Target, the archaeal DNA/RNA-binding protein Alba: MAEESQVMIGKKPVMNYVVACLTAFNSGAKRVVVKARGRSISRAVDVVELLRRAFLKDLNIEKIEIGTQEMSSPDRPKTNVSTIEISLTKKE

Starting nanobody binder, numbered sequentially along its chain: QVQLQESGGGLVQAGGSLRLSCAASGTSVNDNLFGWYRQAPGKEREFVATIFGDVLPFYADSVKGRFTISRDNAKNTVYLQMNSLKPEDTAVYYCAVILRRYSDKMYWGQGTQVTVSS

Co-folded model of the target and the binder:
């Protein structure tokens, strides 16, 4: 049975998101998807690389998806924001 | 400046127990990611256990159920309780910290030798 957890990268320190990923795996998740947009994209890569080099040397990057999200609000012009989703699995 | 001092290593018979201590200065054990790593002769340094804030600790598969990481915020110290020790646990054990705000660096202690005889 595959269980998936998602981690949305925001403005907290990179370490908080690394810990979230470790907690998800420790709780039984089979897949963790690290999601980010705009300026947080580099932080998402930082999270994945720290996770791999410090904790899970056999971490598998199953998939990397990039895309665009259109952002709008009533008092702002439309903008396009780049997105990334990085799917991670542990080797068993 | 960050300083980590390990203690508690030694010689122990297989099946025995040891408790390692890592006294930290220049950084807080409550606010940063502390961990234990080990290096056996001729092998690469490997991850053992980590603790961060109030979240559950994380362990390498090889030590799950035998080792417990903990901290004492008042003493600014991290511990590794090692039970059911095996000869393959023989290594120099290092305390390390990754700072929450500067995660591109790991700071290391000098290590403490653990030798498990059969």
């Amino acid at each position: 049975m595959a269980e998936e957890s998602q981690v949305m990268i925001g403005k907290k320190p990179v370490m908080n998101y690394v810990v979230a990923c470790l907690t998800a795996f420790n709780s039984g998740a089979k897949r963790v998807v690290v999601k980010a947009r705009g300026r947080s994209i580099s932080r998402a890569v930082d999270v994945v690389e720290l996770l791999r080099r410090a904790f899970l040397k056999d971490l598998n990057i199953e998939k990397i998806e990039i895309g665009t999200q259109e952002m709008s609000s009533p008092d702002r012009p439309k903008t396009n924001v780049s997105t990334i989703e990085i799917s991670l699995t542990k080797k068993e | 400046q960050v300083q980590l001092q390990e203690s508690g290593g030694g010689l122990v018979q297989a099946g025995g127990s040891l408790r390692l201590s890592c006294a930290a200065s220049g950084t807080s054990v409550n606010d940063n990611l502390f961990g234990w790593y080990r290096q056996a002769p001729g092998k690469e340094r490997e991850f053992v256990a980590t603790i961060f804030g109030d979240v559950l600790p994380f362990y390498a598969d090889s030590v799950k159920g035998r080792f417990t990481i903990s901290r004492d915020n008042a003493k600014n110290t991290v511990y590794l309780q090692m039970n059911s020790l095996k000869p393959e646990d023989t290594a120099v054990y290092y305390c390390a910290v990754i700072l929450r705000r500067y995660s591109d660096k790991m700071y290391w202690g000098q290590g403490t030798q653990v030798t498990v005889s059969s």

Every structure and binding outcome here comes from computational prediction, and none from measurement.

## Trial 1: position 57

Arginine in place of Pro57, in the binder's CDR2, was predicted to be damaging. The proline had only grazed target Asn26, yet the variant could not be docked with confidence. Proline's rigid ring may have helped shape the loop in this design. The starting design remained the running best.

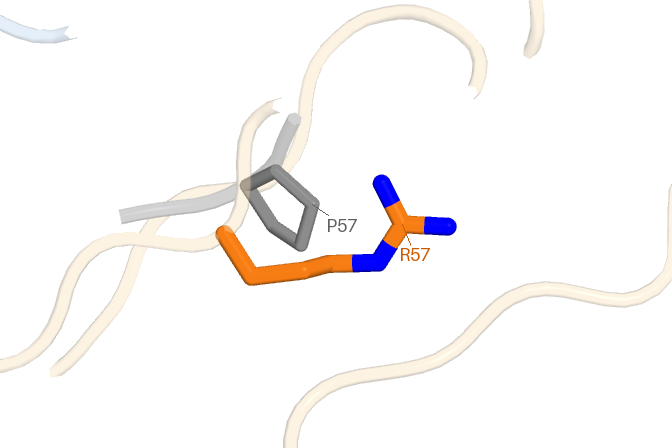
Arginine (orange) in place of binder Pro57 (gray), with no target residue (blue in the close-ups) near enough to be drawn. Dashes in these pictures mark polar contacts in a single prediction; the text counts only contacts that most of the models share.

## Trial 2: position 58

Glutamate in place of the binder's CDR2 residue Phe58 was predicted to be severely damaging and was dropped. The ring had rested against target Leu22 and Leu56, whereas the variant had no reliable binding geometry. A carboxylate probably suited this hydrophobic patch poorly.

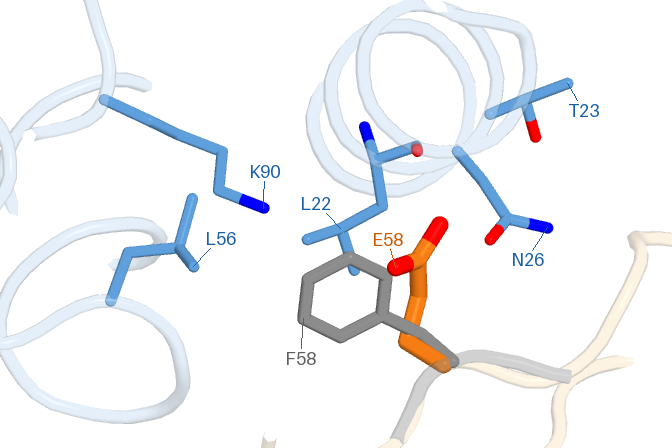
Glutamate in place of binder Phe58, laid onto the earlier design's pose, with target Leu22, Thr23, Asn26, Leu56 and Lys90.

## Trial 3: position 104

In the binder's CDR3, threonine in place of Asp104 was predicted to be damaging and was not kept. A faint contact with target Arg53 gave way to one with target Asp46. Elsewhere, binder Ser103 reached target Val14, and binder Lys64 moved away from the like-charged target Lys90. Losing a negative charge near Arg53 may have outweighed both changes.

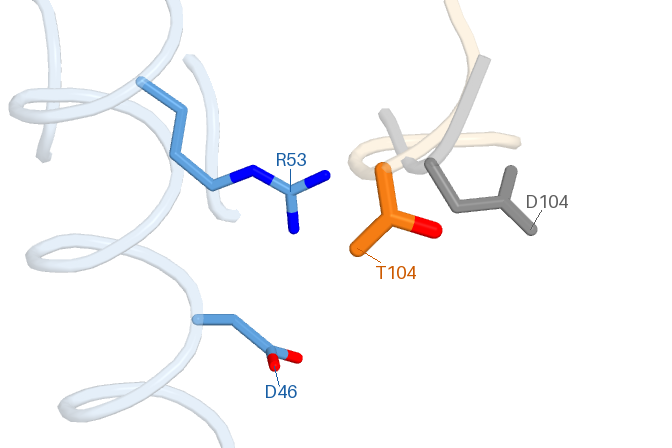
Threonine in place of binder Asp104, with target Asp46 and Arg53.

## Trial 4: position 33

Alanine in place of Leu33, in the binder's CDR1, was predicted to be advantageous. Leucine had touched target Met15 and Phe55, both on helices, while alanine retained only Met15. A gain despite less contact suggested that leucine had crowded the site. The Ala33 design became the running best.

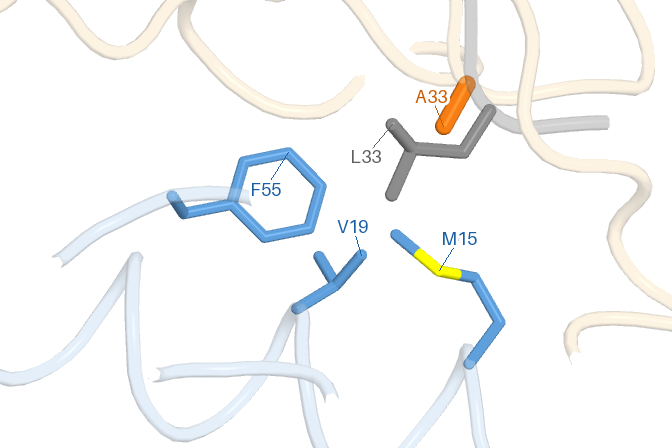
Alanine in place of binder Leu33, with target Met15, Val19 and Phe55.

## Trial 5: position 57

Leucine in place of binder Pro57 was predicted to be highly damaging, so proline stayed. No dependable complex was obtained. The proline's marginal contact with target Asn26 did not explain so large a loss, which may have involved the loop's shape.

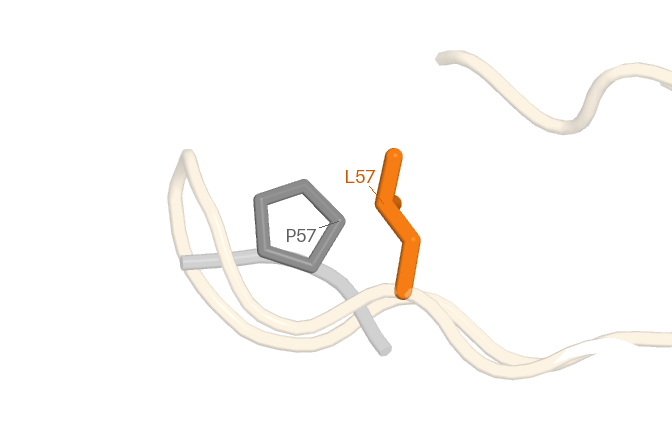
Leucine in place of binder Pro57, with no target residue near enough to be drawn.

## Trial 6: position 50

The mutation placing phenylalanine in place of Thr50, in the binder's CDR2, was predicted to be damaging and was discarded. Threonine had met target Phe55, and the ring added target Met15 and Val19. However, binder Phe58 shifted from target Leu56 to Thr23, while binder Ser103 reached target Val14 and the Lys64 side chain of the binder left target Lys90. The extra bulk may have pushed the binder out of its better fit.

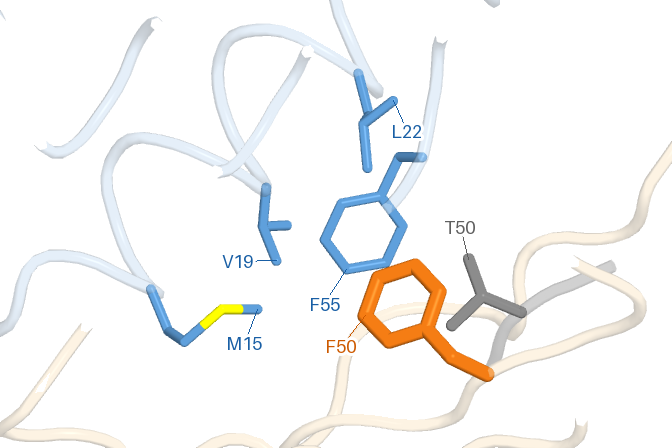
Phenylalanine in place of binder Thr50, with target Met15, Val19, Leu22 and Phe55.

## Trial 7: position 98

Although a conservative mutation, valine in place of the binder's CDR3 residue Ile98 was predicted to be very damaging. Isoleucine had nestled among target Met15, Leu50 and Phe55, and with valine the binder's placement became uncertain. The site appeared to need a close fit, and isoleucine was retained.

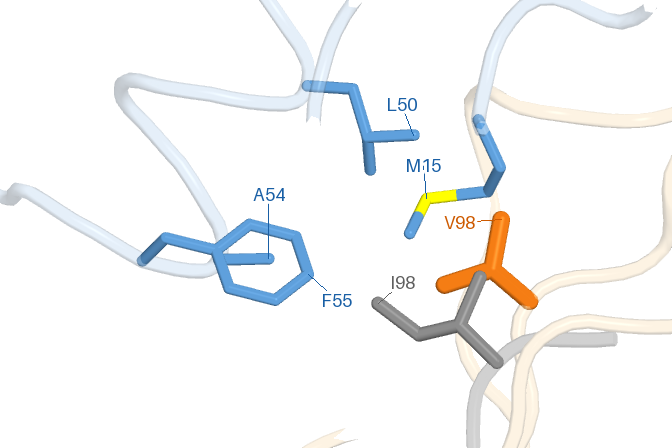
Valine in place of binder Ile98, with target Met15, Leu50, Ala54 and Phe55.

## Trial 8: position 58

Isoleucine in place of binder Phe58 was predicted to be severely damaging and was set aside. In the running best, the ring spanned target Leu22, Asn26 and Leu56, but the variant yielded no trustworthy model of binding. Hydrophobicity alone seemed insufficient here.

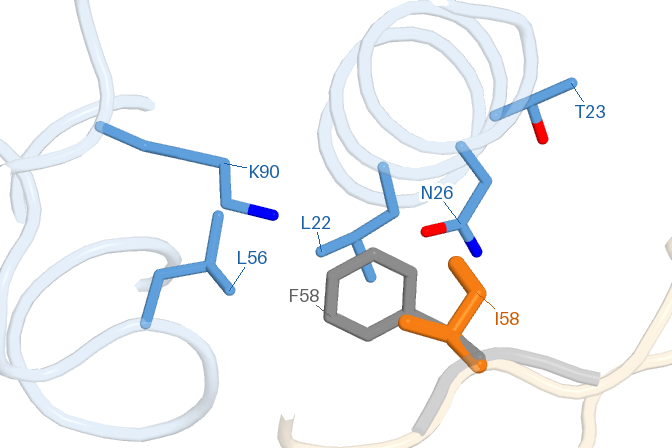
Isoleucine in place of binder Phe58, with target Leu22, Thr23, Asn26, Leu56 and Lys90.

## Trial 9: position 101

Glutamate in place of Arg101, a charge reversal in the binder's CDR3, was predicted to be tolerated, with no clear change. Both side chains merely brushed target Pro13. A salt bridge appeared between the binder's framework Glu44 and target Lys57, without evident benefit. The mutation was not carried forward.

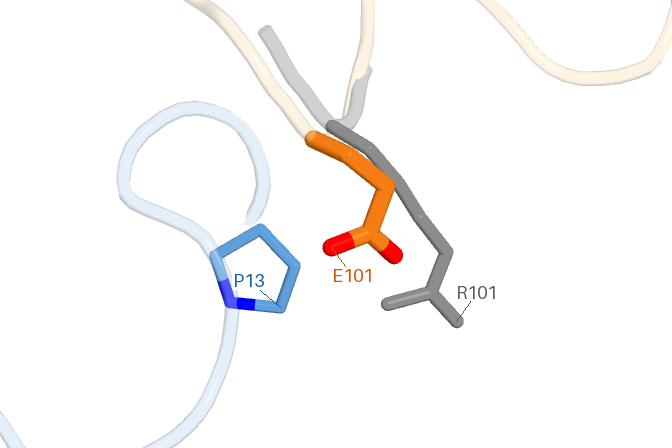
Glutamate in place of binder Arg101, with target Pro13.

## Trial 10: position 56

In the binder's CDR2, isoleucine in place of Leu56 was predicted to be tolerated and essentially neutral. Leucine had made no consistent target contact, and isoleucine only skimmed target Asn26, so the similar side chains probably had little to distinguish them. The running best was unchanged.

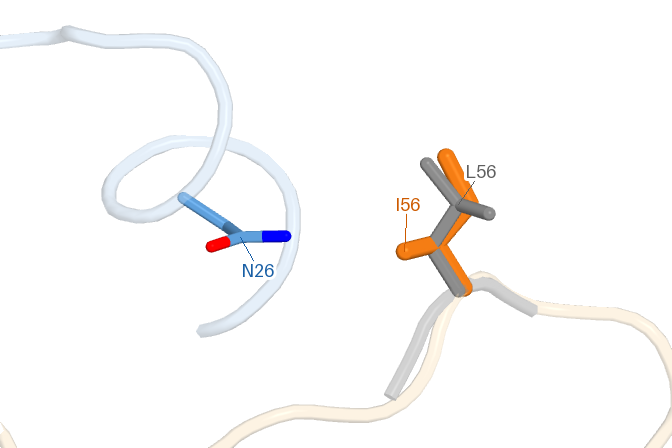
Isoleucine in place of binder Leu56, with target Asn26.

## Trial 11: position 58

Leucine in place of binder Phe58 was predicted to be strongly damaging and was rejected. It kept target Leu22 and Asn26 but fell short of target Leu56. Binder Ser103 again reached target Val14, and binder Lys64 parted from target Lys90. Together with the glutamate and isoleucine results, this suggested that the patch needed the reach and flat face of an aromatic ring.

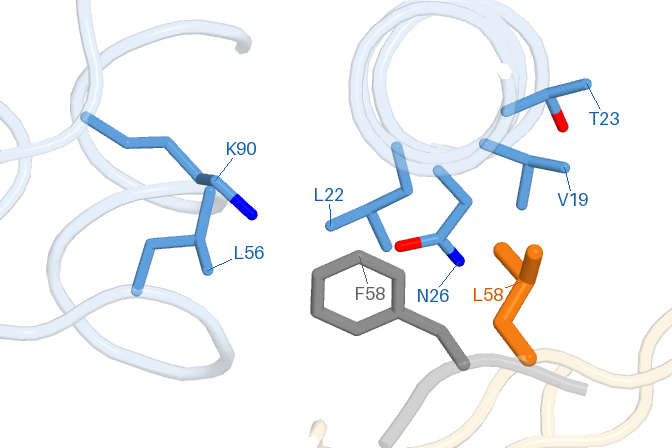
Leucine in place of binder Phe58, with target Val19, Leu22, Thr23, Asn26, Leu56 and Lys90.

## Trial 12: position 100

Tyrosine in place of Arg100, in the binder's CDR3, was predicted to be advantageous. Arginine had lain loosely beside target Pro13, Met15 and Asn16, whereas tyrosine settled against all of them. Its ring probably covered this partly nonpolar surface better than a flexible, charged chain. Binder Glu44 also formed the salt bridge with target Lys57, and binder Phe52 lost target Met15. The running best now carried Ala33 and Tyr100.

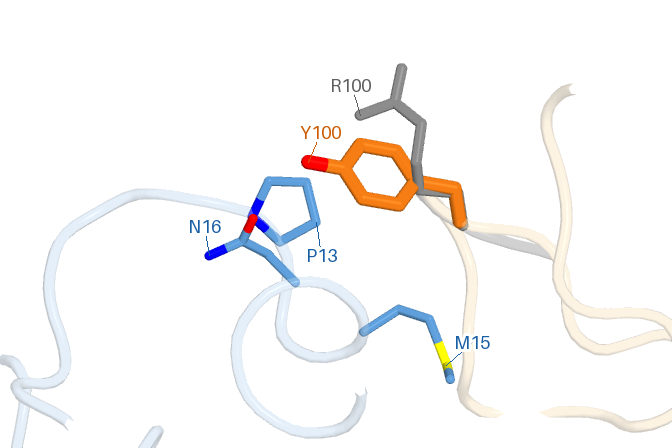
Tyrosine in place of binder Arg100, with target Pro13, Met15 and Asn16.

## Trial 13: position 101

With Tyr100 present, glutamate in place of binder Arg101 was predicted to be highly damaging, and arginine stayed. The faint contact with target Pro13 persisted, but binder Glu44 and Lys64 separated from target Lys57 and Lys90, respectively. The lost salt bridge may have contributed, although the local contacts did not explain the contrast with trial 9.

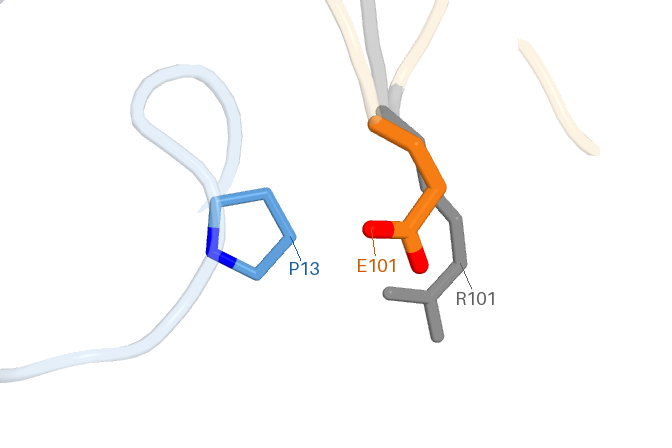
Glutamate in place of binder Arg101, with target Pro13.

## Trial 14: position 57

On the Ala33 and Tyr100 background, arginine in place of binder Pro57 was predicted to be advantageous and joined the running best. Either residue made a backbone hydrogen bond to target Asn26, and binder Val55 lost its contact with target Val19. These contacts did not account for the gain. The reversal from trial 1 suggested that the loop could spare its proline once other positions had improved.

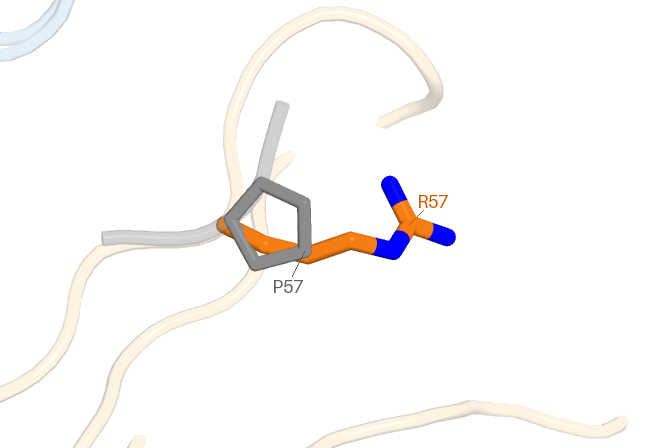
Arginine in place of binder Pro57, with no target residue near enough to be drawn.

## Trial 15: position 52

Glycine in place of the binder's CDR2 residue Phe52 was predicted to be very damaging and was not adopted. The ring had covered target Val19, and without it no convincing complex emerged. Glycine probably both exposed this hydrophobic spot and loosened the loop.

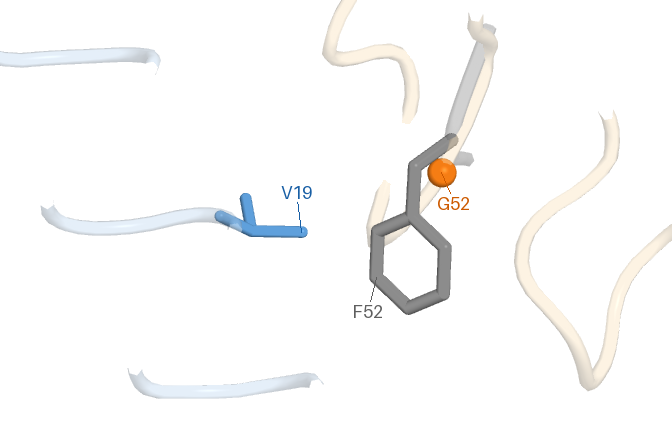
Glycine in place of binder Phe52, with target Val19.

## Trial 16: position 98

Tyrosine in place of binder Ile98 was predicted to be severely damaging, leaving the running best as it was. Isoleucine had contacted target Met15 and Phe55. Tyrosine kept Met15 but exchanged Phe55 for Leu50, and binder Tyr100 lost target Asn16. Since valine had also fared poorly, the site seemed to suit isoleucine's intermediate size.

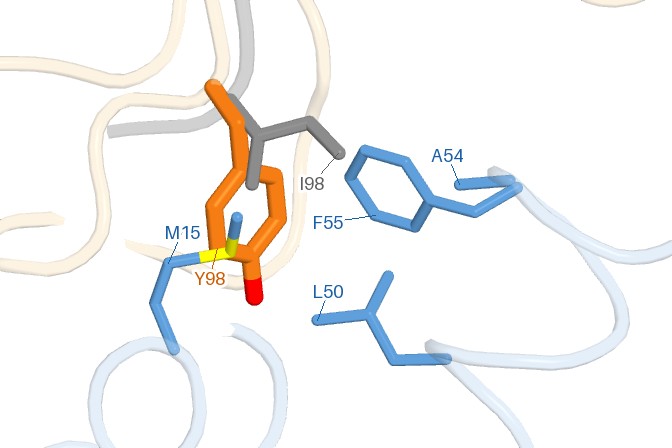
Tyrosine in place of binder Ile98, with target Met15, Leu50, Ala54 and Phe55.

## Trial 17: position 33

Glycine in place of binder Ala33 was predicted to be strongly damaging, so alanine was kept. The position's contact with target Met15 vanished. Binder Phe52 picked up Met15, while binder Leu56 lost target Val19. Alanine's methyl group apparently filled a space that leucine overfilled and glycine left empty, though added backbone flexibility could also have mattered.

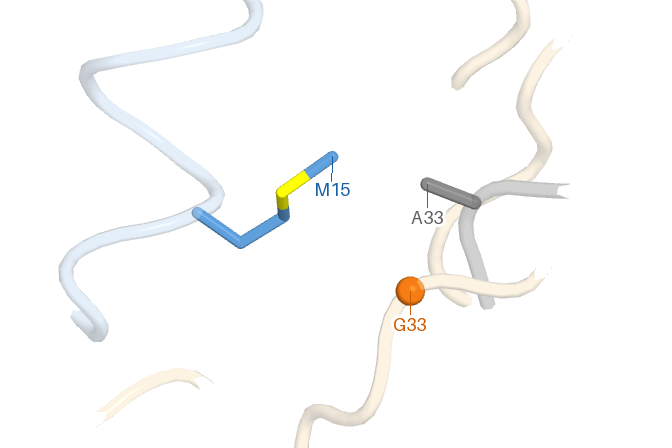
Glycine in place of binder Ala33, with target Met15.

## Overall best design

The best design combined Ala33, Arg57 and Tyr100. It had a confidently modelled interface and was predicted to be far better than the starting design.

Final sequence: QVQLQESGGGLVQAGGSLRLSCAASGTSVNDNAFGWYRQAPGKEREFVATIFGDVLRFYADSVKGRFTISRDNAKNTVYLQMNSLKPEDTAVYYCAVILYRYSDKMYWGQGTQVTVSS

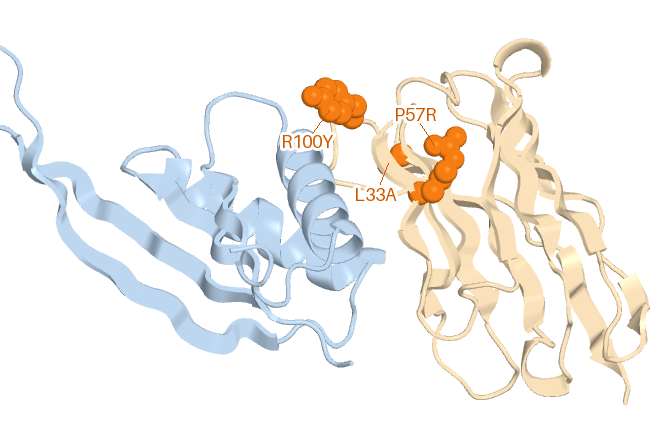
The final complex, with the target in pale blue, the binder in pale orange and the side chains that differ from the start as orange spheres.

## What the target wants from a binder

The predictions favored closely fitted nonpolar side chains over the target's helical surface. Around target Met15 and Phe55, this meant binder Ala33, a compact Thr50 and the medium-sized Ile98. Aromatic rings were favored at binder position 52 against target Val19, at 58 across target Leu22, Asn26 and Leu56, and at 100 over target Pro13, Met15 and Asn16.

The binder's framework added Phe47 against target Phe55, a hydrogen bond from Tyr37 to the backbone of target Ala54, and the salt bridge from Glu44 to target Lys57, though none was tested by mutation. Binder Arg57 was favored only on the improved background, where Arg101 also became important.

In the binder, the predictions argued against glycine at 33 or 52, extra bulk at 33 or 50, resizing Ile98, nonaromatic residues at 58, leucine at 57 and threonine at 104. Additional contacts were no guarantee of stronger predicted binding, and a mutation's effect could change with the rest of the design.